Client: An asparagine in one loop of my target is contacted by both chains of my antibody Fv. The target is a glutaredoxin domain-containing protein from Planctomycetota.

The target sequence: MNPTGELLVFTQETCPKCDEAKKKLKAAGMEYKEIRVDTIEGRAEFALHISSINTTPAFYYNGAEYRKVEDVLKQRGK

The starting design: VH: QVQLVQSGAEVKKPGSSVKVSCKASGGSSSGELIIFSWVRQAPGQGLEWMGGIIAQVGKTNYAQKFQGRVTITADESTSTAYMELSSLRSEDTAVYYCARNGIPNYKIVWGQGTTVTVSS VL: DIQMTQSPSSVSTSVGDRVTITCRASQDIDDDLAWYQQKPGKAPKLLIYDADSLESGVPSRFSGSGSGTDFTLTISTLQPEDFATYYCQQSYTNAWTFGGGTKVDIK

Backbone model:
């Protein structure tokens, strides 16, 4: 079922802000799929979902993109 | 270090089109997404973003002012981006810059600029 | 669109003076702000990225500060080669916007 509730988290290798965001998601018990943008497949997924964000981490949840993990957590259950 | 070299100056008549190229050299293929952006500067004026492209996937984004008149493309095999502006008017006389950055947003590298003069 | 309001539009000053230039963003842009120097006939030259990080080869008399919506470029002791126009630029989105510029002229 979770494709509409699936959280995508776009990350790259060596990304302290990505590591911090993943820790916050884990602590909040929120499931996510990590997509590495330093791979060919991850770049394609990023371009498919993310239109205006130009940094990592980036988040895609329920049809919307987010820059901050806190804003994603506010959307949980919606 | 990435260097951007743009095509030479152009003199155009109103109603025609111009296509400016921007070739990157020394660029790394570390797997990051690469954005080419186009910015113009009319004489005595400030900097105006026109649009950009994510080179690896061809996804474009255009400023509303130029929507319908600008086309930005990229050729990944030659590390070259192009900007074509159609239906030229005298107010399109400007220096056209390309710029390049990776994702995440690193320091932005600029080309030398291409002067386009639109004269009747 | 994110509007960048830069002030002042010009300043007349002397070698050795402290110059402060500000930019205000119409929304929170974190630290995704750059400062550029431009001289006539030349491309913009990057001075500061990520609001406060000095670009390699840029003299330490240049510094940047701020985050969120309010940002400042400071030239601590103006040198003759610093007479130029300065621009801020947000890169928080792929749709870049620039401040209107600040022309720093000799008094």
């Amino acid at each position: 079922m979770n494709p509409t509730g699936e959280l995508l988290v776009f990350t790259q290798e060596t990304c302290p802000k990505c590591d911090e965001a993943k820790k916050k998601l884990k602590a909040a018990g929120m499931e996510y799929k990590e997509i590495r943008v330093d791979t060919i497949e991850g770049r394609a997924e990023f371009a498919l979902h993310i239109s205006s964000i130009n940094t990592t981490p980036a988040f895609y949840y329920n049809g919307a993109e987010y820059r901050k993990v806190e804003d994603v957590l506010k959307q949980r259950g919606k | 270090q990435v260097q951007l070299v743009q095509s030479g100056a152009e003199v155009k008549k109103p109603g025609s089109s111009v296509k400016v190229s921007c070739k990157a050299s020394g660029g790394s293929s570390s797997g990051e997404l690469i954005i080419f952006s186009w910015v113009r500067q009319a004489p005595g004026q400030g900097l105006e973003w026109m649009g950009g492209i994510i080179a690896q996937v061809g996804k474009t984004n255009y400023a509303q002012k130029f929507q319908g008149r600008v086309t930005i493309t990229a050729d990944e095999s030659t590390s070259t981006a192009y900007m074509e502006l159609s239906s030229l008017r005298s107010e399109d006389t400007a220096v056209y810059y390309c710029a390049r950055n990776g994702i995440p947003n690193y320091k932005i590298v600029w080309g030398q600029g291409t002067t386009v003069t639109v004269s009747s | 669109d994110i509007q960048m309001t830069q002030s002042p539009s010009s300043v007349s000053t002397s070698v050795g003076d402290r110059v402060t230039i500000t930019c205000r963003a119409s929304q929170d842009i974190d630290d995704d702000l750059a400062w550029y120097q431009q001289k006539p006939g030349k491309a913009p030259k990057l001075l500061i990225y990520d609001a406060d990080s000095l670009e390699s080869g840029v003299p330490s008399r240049f510094s940047g500060s701020g985050s969120g919506t309010d940002f400042t470029l400071t030239i601590s002791t103006l040198q003759p080669e610093d007479f130029a126009t300065y621009y801020c630029q947000q890169s928080y989105t792929n749709a870049w916007t620039f401040g209107g510029g600040t022309k720093v002229d000799i008094k």

Consultant: That is N54. Antibody residues are marked HC (heavy chain) or LC (light chain) and numbered sequentially along each chain; unmarked residues are the target's. All structures and outcomes here are computed, not measured. Each trial is compared with the parent sequence, the best design so far.

Client: HC V57 in CDR-H2 rests against A47. What does HC V57I do?

Consultant: It is predicted to be harmless. Isoleucine touches the same alanine, so the extra carbon probably adds little. The parent sequence stays.

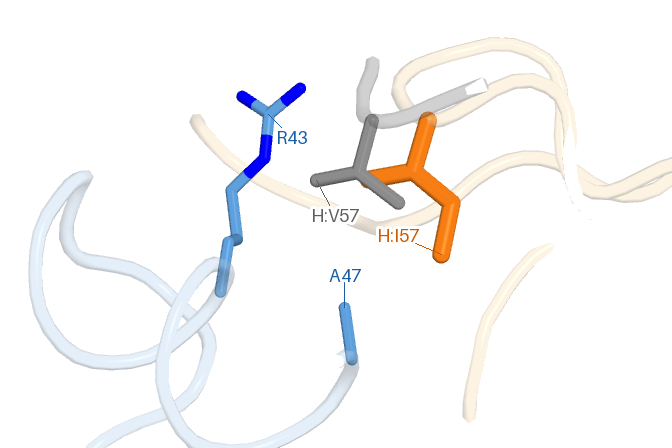
HC V57I near R43 and A47, with the old side chain gray, the new orange and target residues blue. Each close-up shows one of several predicted models, with close polar atoms joined by dashes; the description keeps to bonds found in a majority of the models.

Client: HC K59 hydrogen-bonds to the A47 and I50 backbones and touches S51; LC N94 in CDR-L3 pairs backbones with S52. What about HC K59N with LC N94S?

Consultant: Predicted affinity holds steady, and neither is kept. The shorter asparagine retains only the A47 bond, while serine preserves the backbone pairing and nestles against S52. Gains and losses may cancel.

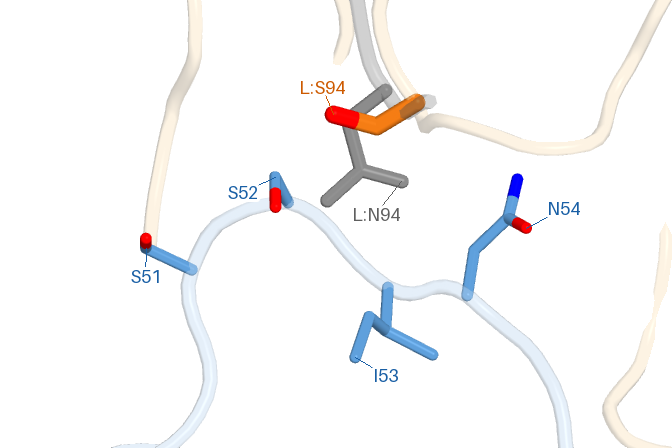
LC N94S beside S51, S52, I53 and N54.

Client: HC I35 in CDR-H1 only grazes N54. And HC I35V?

Consultant: It comes out level in the prediction and is set aside. Valine settles against N54, but the LC S91 bond to that residue disappears, perhaps offsetting it.

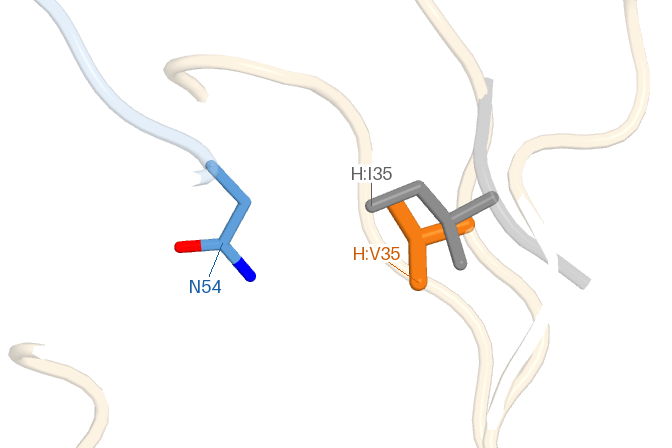
HC I35V beside N54.

Client: HC Q56 brushes R43, and LC D28 in CDR-L1 forms a salt bridge with K68. Suppose we make HC Q56S and LC D28A?

Consultant: The pair is inferior by the score, with no reliable binding pose. Losing the charge pairing is a plausible cause, though neither mutation is tested alone.

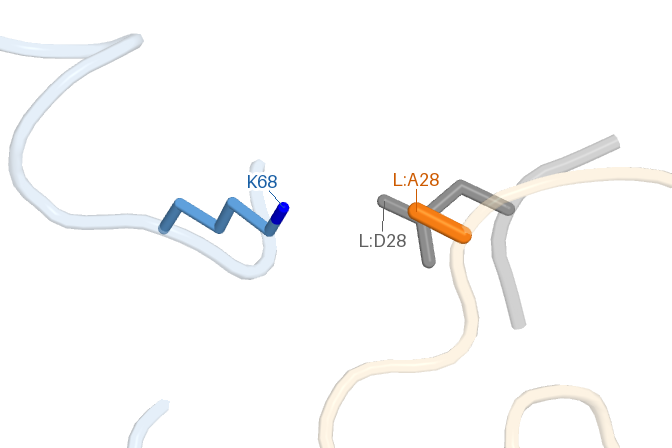
LC D28A beside K68.

Client: HC L33 lies against R43 and F46, and HC N105 in CDR-H3 pairs backbones with N54. How do HC L33S and HC N105F fare?

Consultant: They are expected to reduce affinity, and the antibody's placement becomes uncertain. Serine may give up useful nonpolar surface, or phenylalanine may crowd the loop.

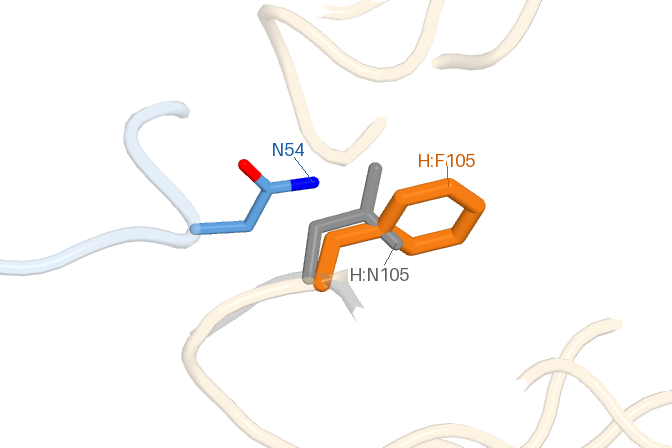
HC N105F beside N54.

Client: HC P104 sits against Q12 and T55. What happens with HC P104F?

Consultant: Predicted affinity falls, and no dependable pose emerges. The aromatic ring may be too bulky for this spot.

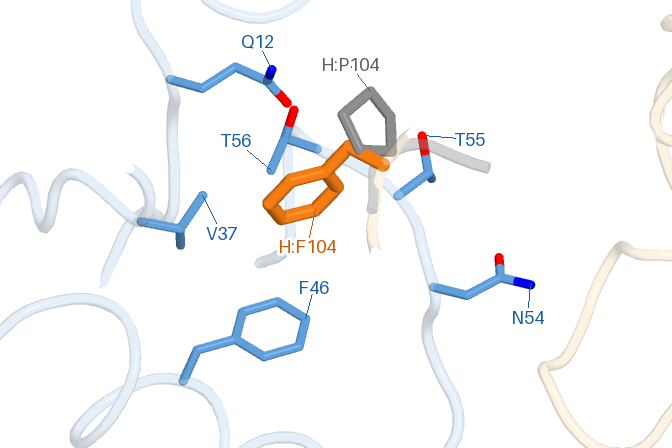
HC P104F overlaid on the parent's pose, among Q12, V37, F46, N54, T55 and T56.

Client: At that proline and the isoleucine grazing N54, what about HC P104N with HC I35T?

Consultant: Together they are predicted to be harmless, but are not adopted. Threonine makes no lasting contact, while asparagine hydrogen-bonds to T56, including its backbone. Proline therefore seems replaceable by a compact polar residue.

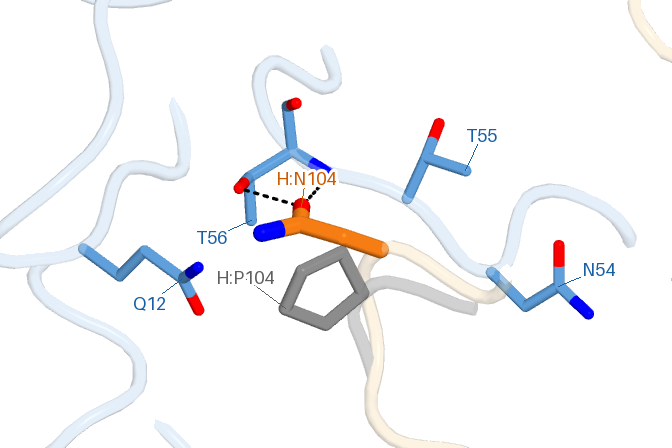
HC P104N among Q12, N54, T55 and T56.

Client: HC G31 hydrogen-bonds to R43 through its backbone. Does HC G31K matter?

Consultant: It ties by the score, so glycine stays. Lysine leans on D38 without forming a salt bridge, and the R43 bond goes, apparently an even trade.

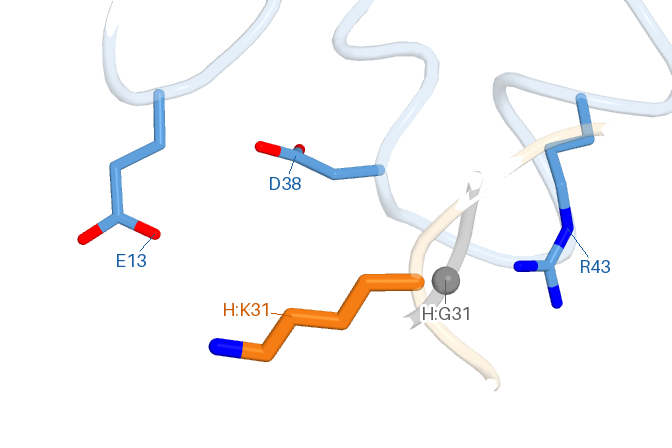
HC G31K near E13, D38 and R43.

Client: HC E32 skims R43, while LC Y92 lies against R67 and bonds to it through its backbone. What of HC E32Y with LC Y92R?

Consultant: They come out behind in the prediction, without a trustworthy pose. Both shift the charge toward positive near target arginines, so repulsion from either is plausible.

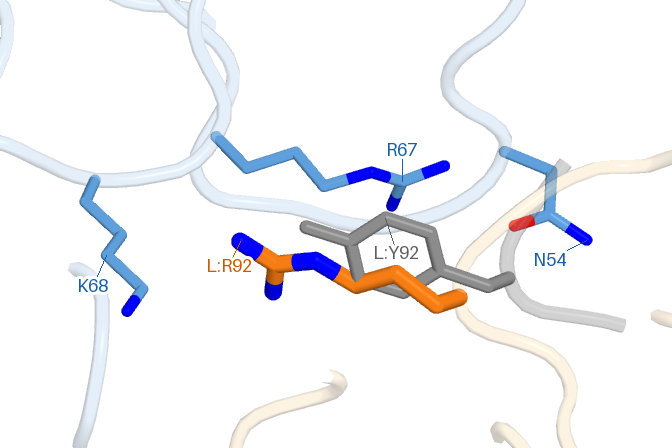
LC Y92R near N54, R67 and K68.

Client: HC I103 in CDR-H3 contacts F46, N54 and T55. How about HC I103M?

Consultant: Predicted affinity rises sharply, and this becomes the parent sequence. Methionine keeps those contacts and adds a backbone hydrogen bond to Q12. Elsewhere, HC L33 trades F46 for V37, and LC D31 gains a salt bridge with K17 as LC D30 loses its bridge with K68. The flexible, unbranched side chain probably lets the loop seat better.

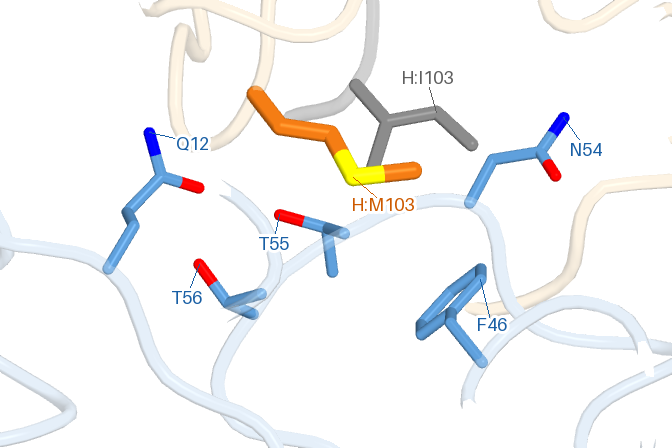
HC I103M among Q12, F46, N54, T55 and T56.

Client: LC N94 now also hydrogen-bonds to the S51 backbone and touches S52 and N54. What does LC N94S do alone?

Consultant: Here it is predicted to be harmful. Serine keeps everything except the S51 bond, probably being too short. The earlier parent lacked that bond, which may explain why the mutation passed then, alongside HC K59N.

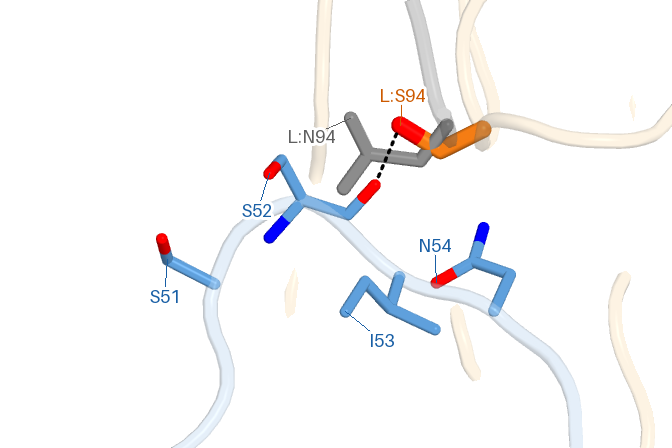
LC N94S beside S51, S52, I53 and N54.

Client: HC Y106 has no persistent contact, and LC D32 forms salt bridges with K17 and R67. And HC Y106N with LC D32T?

Consultant: That variant comes out far behind in the prediction. Asparagine gains a hydrogen bond to N54, but threonine scarcely reaches R67. The lost salt bridges are the likelier cause, although removing tyrosine could contribute.

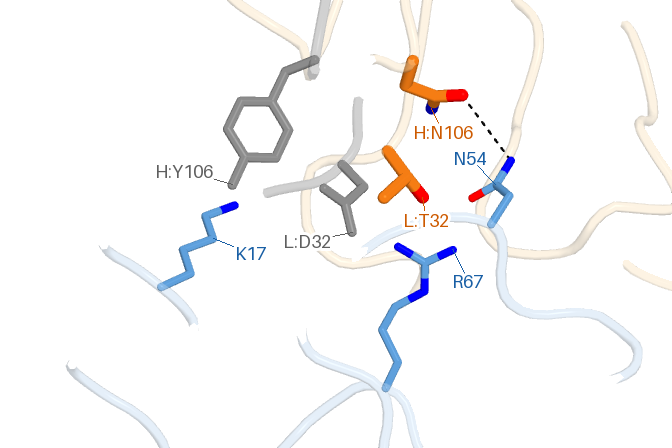
LC D32T and HC Y106N with K17, N54 and R67.

Client: HC L33 now rests on V37 and R43. What about HC L33R?

Consultant: It is expected to reduce affinity greatly, and no convincing pose remains. A long, positive side chain likely suits neither the nonpolar valine nor the like-charged arginine.

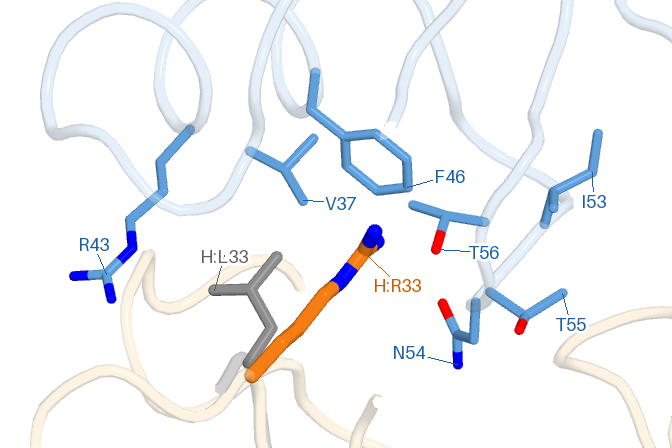
HC L33R overlaid on the parent's pose, among V37, R43, F46, I53, N54, T55 and T56.

Client: HC G102 makes no steady contact. What does HC G102N do?

Consultant: It is predicted to be helpful and joins the parent sequence. Asparagine has no steady contact either, but the HC P104 backbone gains a hydrogen bond to T55. Replacing flexible glycine may stabilize the shape of CDR-H3.

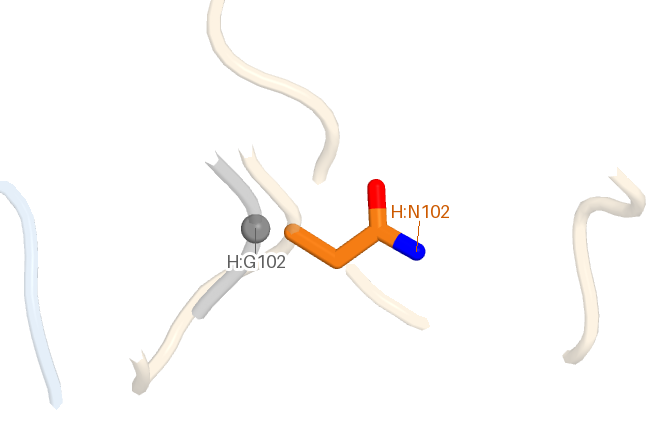
HC G102N, with no target residue close enough to draw.

Client: HC V57 now touches R43, and LC Y92 still holds R67. How do HC V57I and LC Y92F fare together?

Consultant: They are superior by the score, and both enter the parent sequence. Each keeps its predecessor's contacts, suggesting the tyrosine hydroxyl is dispensable, and LC D32 regains a bridge with K17. The contacts do not clearly explain the gain, and neither mutation can claim it alone.

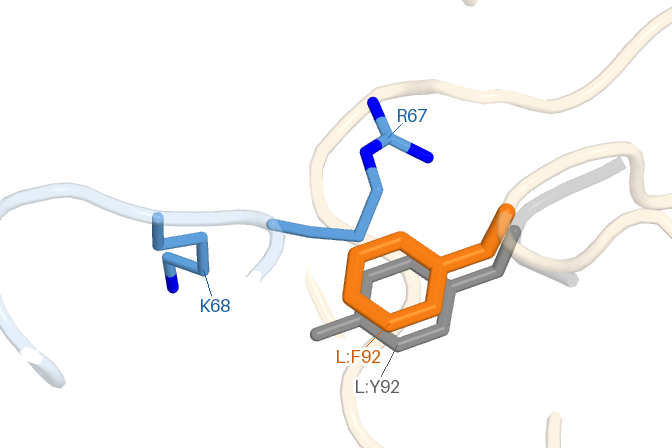
LC Y92F beside R67 and K68.

Client: With HC I57 against R43, what about HC I57D?

Consultant: Predicted affinity falls. Aspartate forms no salt bridge with R43 and merely brushes A47. This position seems to prefer nonpolar contact, as valine or isoleucine provides.

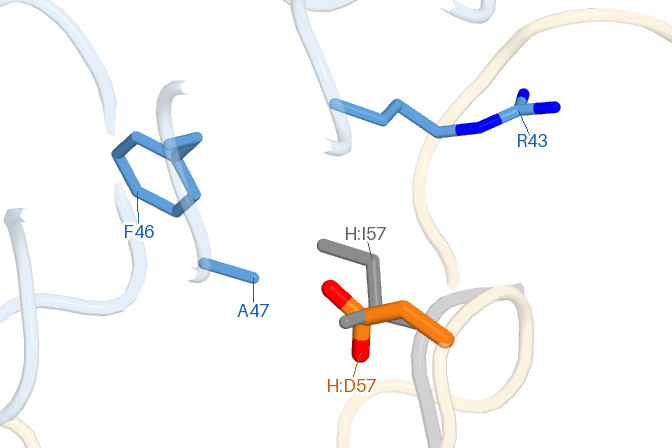
HC I57D near R43, F46 and A47.

Client: Which design is best overall?

Consultant: The one carrying HC V57I, HC G102N, HC I103M and LC Y92F. It comes out far ahead of the start in the prediction, with a confidently modelled interface.

Its sequence: VH: QVQLVQSGAEVKKPGSSVKVSCKASGGSSSGELIIFSWVRQAPGQGLEWMGGIIAQIGKTNYAQKFQGRVTITADESTSTAYMELSSLRSEDTAVYYCARNNMPNYKIVWGQGTTVTVSS VL: DIQMTQSPSSVSTSVGDRVTITCRASQDIDDDLAWYQQKPGKAPKLLIYDADSLESGVPSRFSGSGSGTDFTLTISTLQPEDFATYYCQQSFTNAWTFGGGTKVDIK

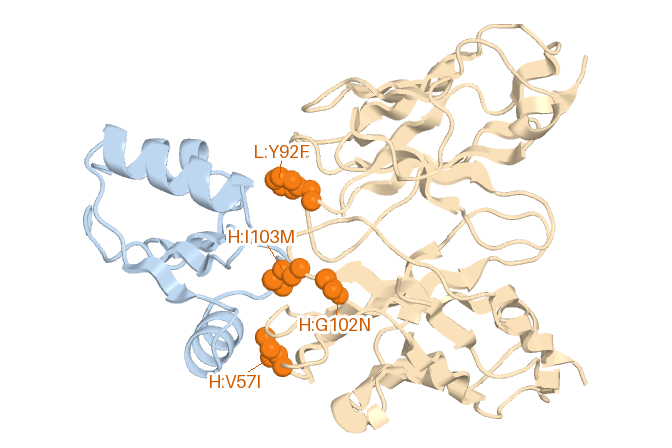
The whole final complex, target pale blue and binder pale orange, with side chains that differ from the start as orange spheres.

Client: So what does this target want from a binder?

Consultant: At the center, the predictions favor methionine at HC 103 against F46 and the N54 to T56 stretch, flanked by asparagine at HC 102 and a compact residue at HC 104. Around R43, they favor aliphatic side chains at HC 33 and HC 57. The loop from I50 to S52 offers backbone hydrogen bonds, suiting LC N94 and HC K59, though the lysine appears replaceable.

The basic K17, R67 and K68 appear to want aspartates at LC 28, LC 31 and LC 32, with an aromatic ring at LC 92 against R67, although this evidence comes from contacts and paired mutations. The predictions argue against phenylalanine at HC 104, arginine at HC 33, aspartate at HC 57, shortening LC N94 and, less certainly, removing the acidic side chains of CDR-L1.